Tuning an antibody against an enterococcal Ltp lipoprotein

The starting design is an antibody Fv modelled against a largely helical Ltp family lipoprotein from Enterococcus faecalis, possibly just one domain of it. Every structure here is computed, and each verdict on binding comes from those models rather than from experiment.

Target: MEYTNAKIKAEEYINHSSFSKISLYKQLQYEKFSDEAANFAVENISTNWNKQAVNKAKEYMESMDISKEKLKDQLLYEGFTDSEITYALNNI

Starting design: VH: QVQLVQSGAEVKKPGSSVKVSCKASGGTIIHDFVSWVRQAPGQGLEWMGGIIPFFEAANYAQKFQGRVTITADESTSTAYMELSSLRSEDTAVYYCARSFLAGPFGLAMDVWGQGTMVTVSS VL: QSVLTQPPSVSGAPGQRVTISCTGGNSNNGGRSSVHWYQQLPGAAPKLLIYGNKFRPSGVPDRFSGSQSGTSASLAITGLQADDEADYYCQSRYSYTFNAFFGGGTQLTVL

Predicted complex (target, then binder):
Amino acid sequence: MEYTNAKIKAEEYINHSSFSKISLYKQLQYEKFSDEAANFAVENISTNWNKQAVNKAKEYMESMDISKEKLKDQLLYEGFTDSEITYALNNI
Amino acid sequence: QVQLVQSGAEVKKPGSSVKVSCKASGGTIIHDFVSWVRQAPGQGLEWMGGIIPFFEAANYAQKFQGRVTITADESTSTAYMELSSLRSEDTAVYYCARSFLAGPFGLAMDVWGQGTMVTVSS
Amino acid sequence: QSVLTQPPSVSGAPGQRVTISCTGGNSNNGGRSSVHWYQQLPGAAPKLLIYGNKFRPSGVPDRFSGSQSGTSASLAITGLQADDEADYYCQSRYSYTFNAFFGGGTQLTVL
């Protein structure tokens, strides 16, 4: 079933890397899942989106010399919410 | 669908420098990681460095530290690689390649430029 | 420096299965890094074939597959075709940084 397969794929991605909800949705579309299946997957996956934002922020900060302002704007561009970004900036 | 178009082939003398451009079309690379990878004739792929244009922040392979400068122009969605103090062993095809930062996968390079041949000869 | 080790060459007959190994990526990155695979046909730019150890981009046939075990990643090609004759590279990164590195490449010959 396409919806179940999309959720399984999303879980595989999340276990392997860090995503915002929106970036995971876009990754599933890249893999040719329908919009409905991709939305089902990202709305029904069990993950801590705040921790995803922290991990992504650490990836940037550990390897690049960047301002917190540019980090915030990049995380926003990648689809993290304001609350997730605030959480990430306070926990790196 | 993003495509990367590189500047044309160059013939250079030893001791000079070369600057290769990599322009995005059909989209932007400003929020992506853009790598420069070279390949000498008959040899393998060699990562030189890369940049996130939005950050204006570049990382370099240790081998090229001090000789390579990677920059980007946000307004034209173009990345640049400049290699100085050229030697004959720098003769190679130079590629730019893009990795999604929002993607899952540790600098996987899913879009490549066509390559730019740089020949260093006296 | 981190090193990805590939066999210099592999060969197979049409219809057969071949594998190409890539050793060193996971151990150099705490076992959490991804290995990506590229095909380079003669005279062409490299093309992403497998990303994140096992995921196929859209348009890559399912006879190409990737796997990972311990410190080793592997690319498998089933149903080998003459057009698969190319150089194959694995690639990883240092400790989730923005510093990449390639293996030495493997020349696949189809006999």

Binder residues carry HC (heavy chain) or LC (light chain), and unprefixed residues are the target's. Numbering is sequential along each chain.

At the outset, HC CDR-H2 lies against Y60, M64, I66 and K70, while CDR-H3 spans from Y60 to Y13 and H16. LC CDR-L2 sits by E12 and Y30, and CDR-L3 meets E59 and S63. Each candidate is built on the working design, the best so far, and compared with it.

Is HC F54L deleterious to binding? Prediction: no, it is about neutral, and the starting design stays. Leucine in this CDR-H2 position trades packing on K70 for Q74, but keeps the D73 contact and the backbone hydrogen bond to K70. The ring seems dispensable.

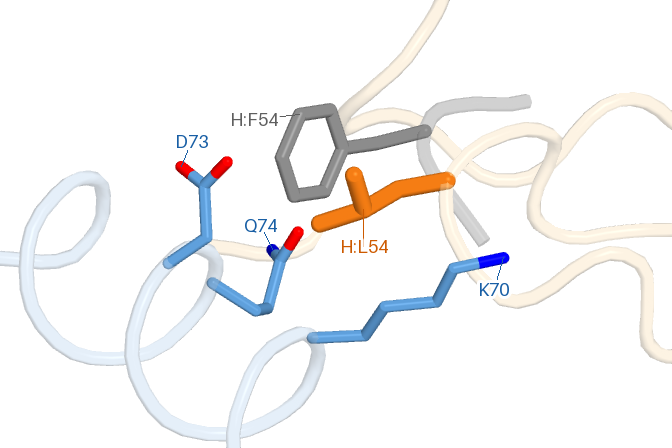
HC F54L near K70, D73 and Q74, with the old side chain gray, the new one orange and target residues blue. Each close-up shows one of several predicted models, with close polar atoms joined by dashes; the text counts only contacts that most of the models share.

Does HC P104A represent an improvement? Prediction: yes, and it becomes the working design. The CDR-H3 proline rested on Y13, F19 and Q27, whereas alanine only grazes S17 and Q27, and LC F55 gains contact with H16. Less local packing hardly explains a gain, but removing proline's rigid ring may let the loop settle.

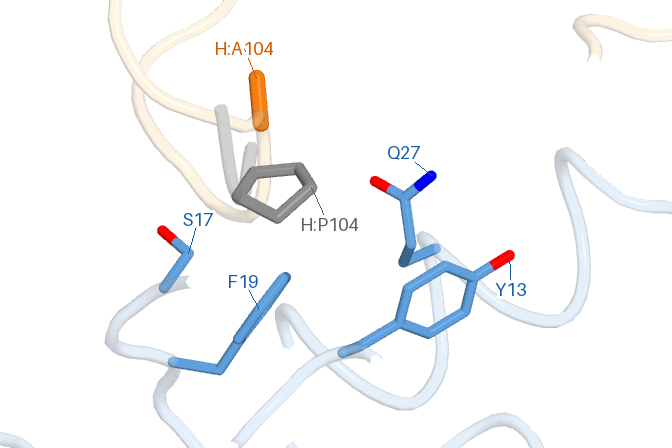
HC P104A with Y13, S17, F19 and Q27.

Is HC A102S likely to make the binder stickier? Prediction: no, likely about unchanged, so it is set aside. Both residues sit against E78, and the added hydroxyl brings no hydrogen bond to the target.

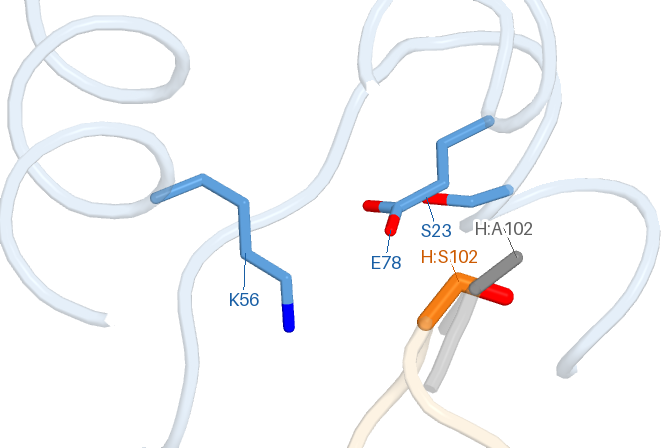
HC A102S with S23, K56 and E78.

Is HC F55L/L101Y with LC K54R/S58T deleterious? Prediction: yes, and it is dropped. HC L55 loses M64, while HC Y101 abandons K56 and Y60 for K26 and Y77. LC R54 keeps the salt bridge to E12, and LC T58 adds a hydrogen bond to the Y30 backbone. Thinner cover over Y60 and M64 is a plausible cause, though no change is isolated.

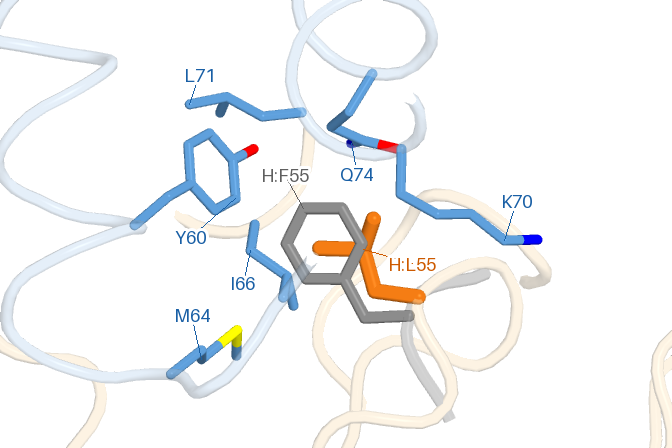
HC F55L with Y60, M64, I66, K70 and Q74.

Does HC A102S/F105W with LC Y96K/N99I improve binding? Prediction: yes, and all four changes carry forward. HC F105 lay against Y13, H16, S17 and F19, but the tryptophan moves to Y30, a suitable aromatic partner. HC A104 gains packing on Y13 and a backbone hydrogen bond to Q27, as it did with HC A102S alone. LC K96 still only skims E59 and S63, and LC I99 has no lasting contact. The serine was neutral by itself, and the credit belongs to the set.

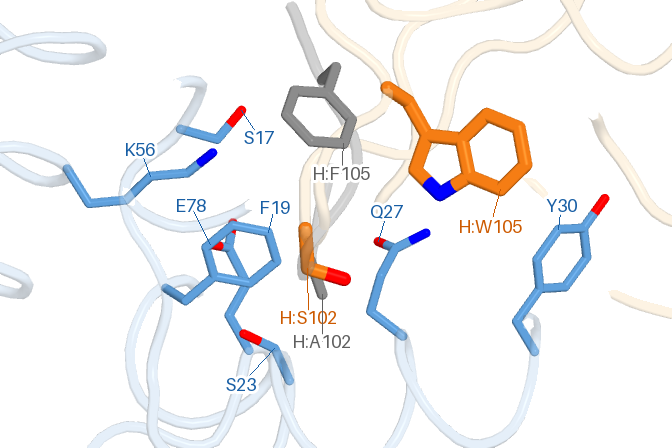
HC F105W/A102S with F19, Q27, Y30 and E78.

Is HC L101F likely to make the binder stickier? Prediction: no, likely less sticky, so leucine stays. Leucine packs against Y60 while its backbone hydrogen bonds to K56. Phenylalanine loses both interactions, suggesting that a flat ring fits this spot poorly.

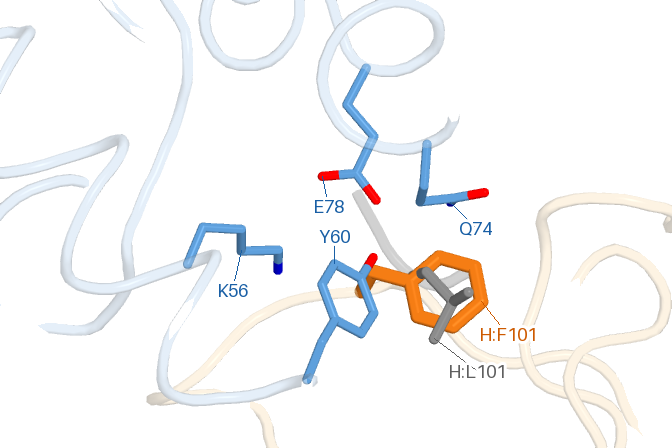
HC L101F with K56, Y60, Q74 and E78.

Is HC N59Y/L101W deleterious? Prediction: yes, severely, and neither is kept. HC Y59 gains packing on M64 and a hydrogen bond to the S63 backbone. HC W101, however, leaves K56 and Y60 and only brushes K26, Q27 and Y30. That echoes the phenylalanine result, although either change could contribute.

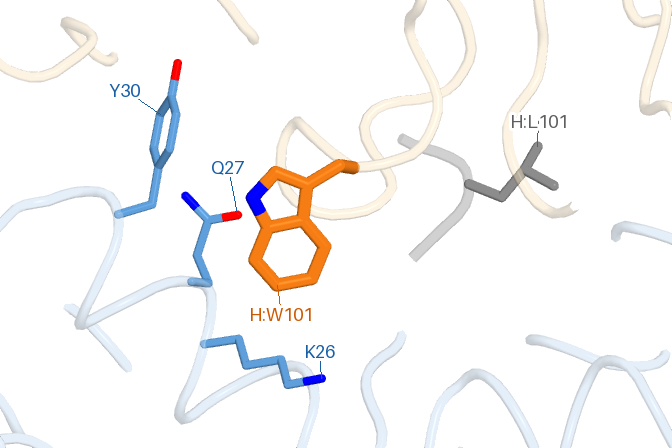
HC L101W with K26, Q27 and Y30, the old binder overlaid on the new pose.

Does LC F55L represent an improvement? Prediction: no, a regression, so phenylalanine stays. This CDR-L2 ring covers both Y13 and H16, whereas leucine holds only Y13. A broad aromatic face probably spans the two target rings better.

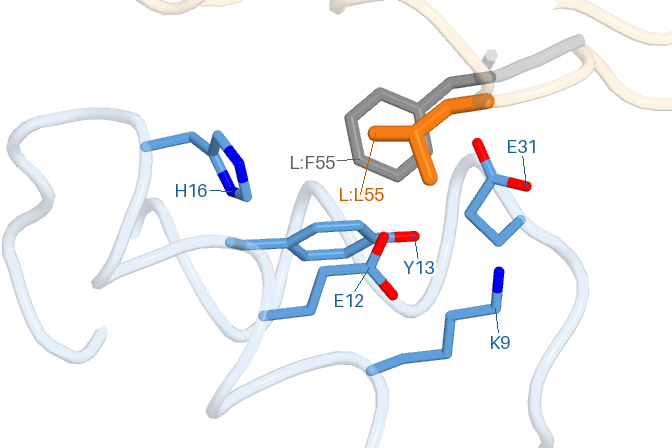
LC F55L with E12, Y13 and H16.

Is HC A104F with LC P57W likely to make the binder stickier? Prediction: no, likely less sticky, and both are discarded. HC F104 gives up alanine's Y13 packing and Q27 hydrogen bond, and LC W57 engages Y30 as faintly as proline did. Neighboring CDR-L2 contacts with E12, H16 and Y30 also go, so the added bulk may disturb the fit.

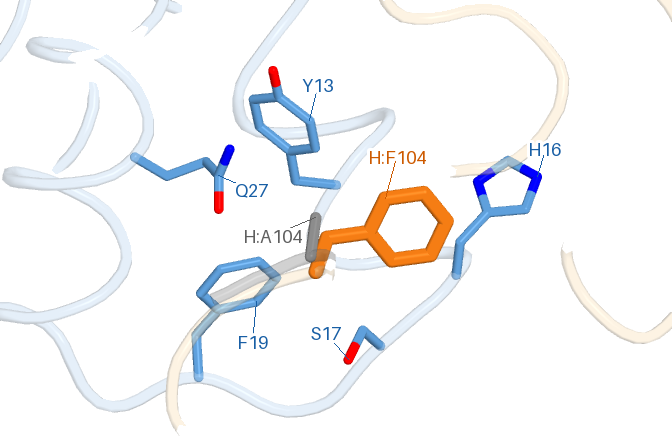
HC A104F with Y13, S17, F19 and Q27.

Is LC K54T deleterious? Prediction: no, it is roughly neutral, and lysine stays. Threonine loses the salt bridge to E12 and makes no stable contact instead. The charge pair seems to add little, as is common when water competes for both partners.

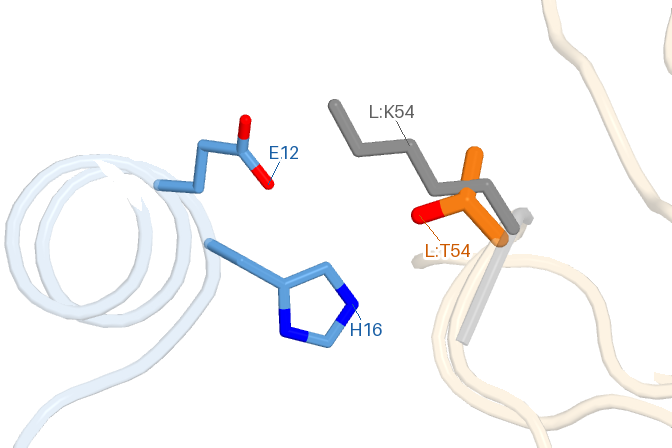
LC K54T with E12 and H16.

Does HC L101N improve binding? Prediction: no, it is a step back and is not kept. Asparagine hydrogen bonds to Q27 and the S23 backbone but leaves K56 and Y60. Like the aromatic replacements, it appears unable to hold leucine's place.

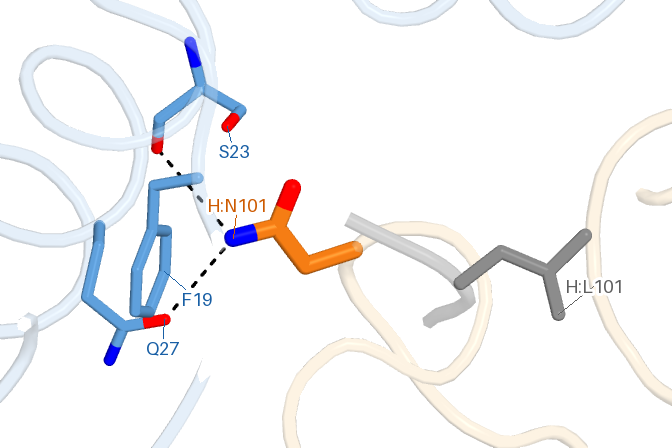
HC L101N with F19, S23 and Q27, the old binder overlaid on the new pose.

Is LC Y51W likely to make the binder stickier? Prediction: no, likely less sticky, so tyrosine remains. This framework residue hydrogen bonds to Q27 and E31 and leans on Y30. Tryptophan keeps only the packing, which suggests that a well-placed hydroxyl matters.

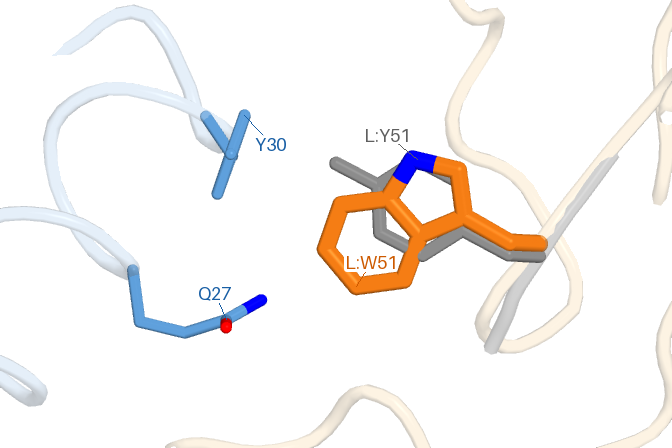
LC Y51W with Q27 and Y30, the old binder overlaid on the new pose.

Is LC T97N/F98V deleterious? Prediction: yes, strongly, and the pair is dropped. In CDR-L3, LC F98 spreads across E59, Y60, S63 and M64, while valine reaches only S63. LC N97 stays peripheral, like the threonine it replaces. The lost ring is the likelier cause, though it is not tested alone.

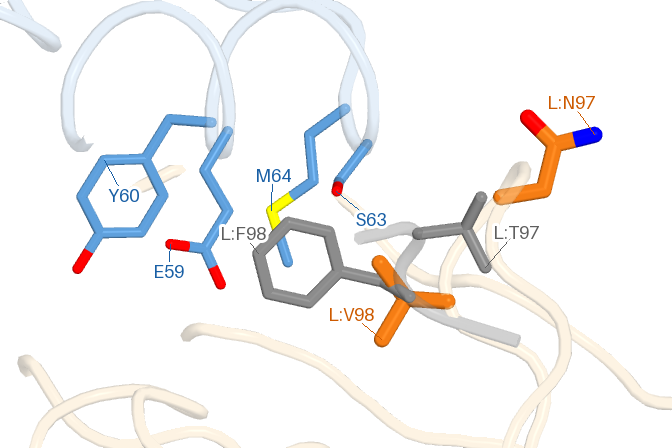
LC F98V/T97N with E59, Y60, S63 and M64.

Does HC I52L/F55Y/S102A with LC Y51S represent an improvement? Prediction: no, a large regression, and none is kept. HC L52 preserves its contacts, but HC Y55 exchanges Y60 and M64 for a hydrogen bond to Q74. HC A102 shifts from E78 to Y60, which HC L101 leaves. LC S51 loses tyrosine's hold on Q27, Y30 and E31. The blame cannot be assigned to one change.

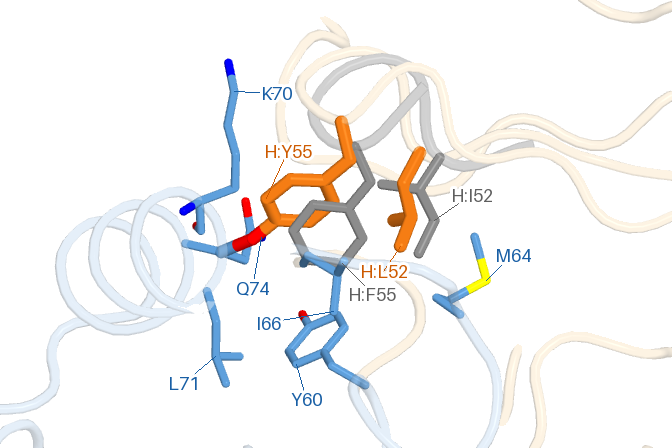
HC F55Y/I52L with Y60, M64, I66, K70 and Q74.

Is HC I52V with LC A100L likely to make the binder stickier? Prediction: yes, likely stickier, and this becomes the working design. The smaller HC V52 keeps M64 but releases Y60, and LC position 100 has no regular target contact before or after. The contacts do not explain the gain.

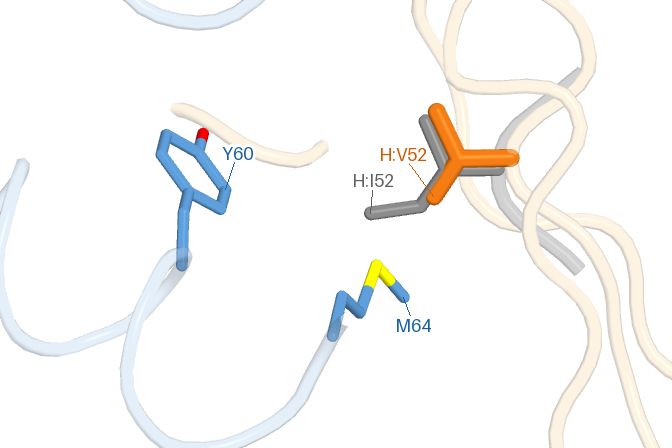
HC I52V with Y60 and M64.

Is HC I30S/S102G deleterious? Prediction: yes, so both are left out. HC position 30 stays clear of the target either way. HC G102 loses serine's packing on E78, and CDR-H2 contacts with K70 and Q74 thin out. Glycine may loosen CDR-H3, though an indirect effect of HC I30S is also possible.

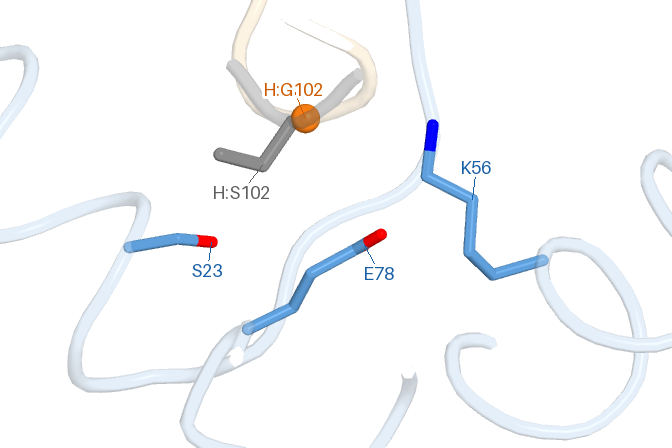
HC S102G with S23, K56 and E78.

Does HC F54Y/F55Y/E56R/S102V improve binding? Prediction: no, it is much worse and is discarded. HC Y54 swaps its backbone hydrogen bond to K70 for a hydrogen bond to D73. HC Y55 bonds to Q74 and the K70 backbone but loses Y60. HC R56 loses glutamate's faint contact with K70, and HC V102 adds packing on S23 and Y77. The new contacts apparently do not offset the losses.

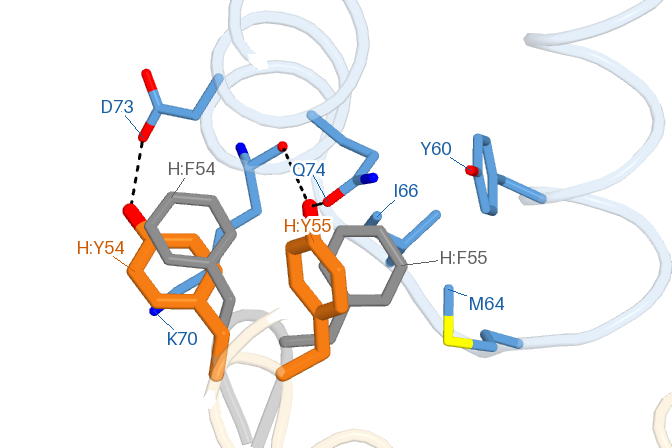
HC F55Y/F54Y with Y60, M64, K70, D73 and Q74.

Is HC F55Y/G103R likely to make the binder stickier? Prediction: no, likely far less sticky, and the working design stands. HC Y55 again bonds to Q74 and loses Y60, while HC R103 packs against Q27, which glycine only skimmed. Every candidate with HC F55Y fares much worse, hinting that a hydroxyl suits this largely nonpolar patch poorly, but it never appears alone.

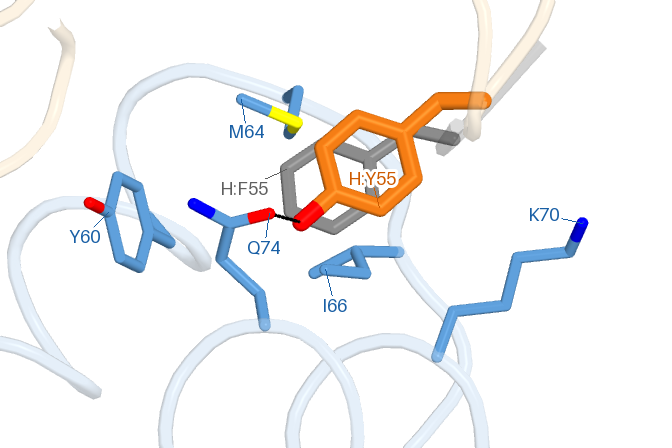
HC F55Y with Y60, M64, I66, K70 and Q74.

The best design overall carries HC I52V/A102S/P104A/F105W and LC Y96K/N99I/A100L. It is predicted to bind far better than the start, with a confidently modelled interface.

Final design: VH: QVQLVQSGAEVKKPGSSVKVSCKASGGTIIHDFVSWVRQAPGQGLEWMGGIVPFFEAANYAQKFQGRVTITADESTSTAYMELSSLRSEDTAVYYCARSFLSGAWGLAMDVWGQGTMVTVSS VL: QSVLTQPPSVSGAPGQRVTISCTGGNSNNGGRSSVHWYQQLPGAAPKLLIYGNKFRPSGVPDRFSGSQSGTSASLAITGLQADDEADYYCQSRYSKTFILFFGGGTQLTVL

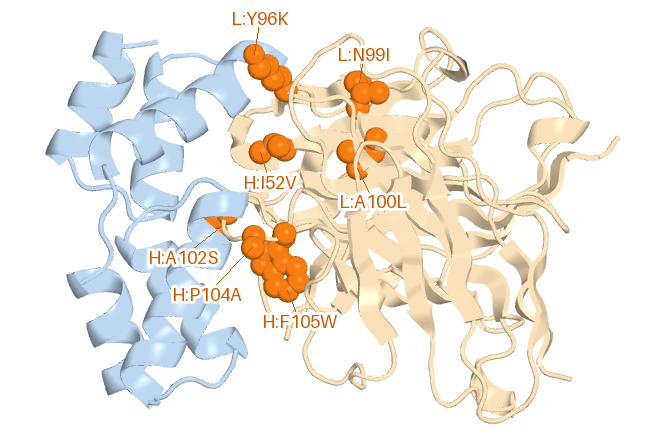
The final complex, with the target pale blue, the binder pale orange and the changed side chains as orange spheres.

The predictions favor close nonpolar cover of Y60 and M64. That means leucine at HC 101, whose backbone also bonds to K56, and probably phenylalanine at HC 55 and LC 98, with valine fitting alongside at HC 52. Across the site, they favor phenylalanine at LC 55 over Y13 and H16, tyrosine at LC 51 for bonding to Q27, and a small alanine at HC 104. Tryptophan at HC 105 against Y30 is supported only as part of a set. Leucine at HC 54 and loss of the E12 salt bridge are each tolerated.

The models argue against aromatics or asparagine at HC 101, shrinking the LC 55 ring and replacing LC Y51. With less certainty, they also disfavor tyrosine at HC 55, valine at LC 98 and bulk at HC 104. Above all, they discourage trading contact with Y60 for new hydrogen bonds.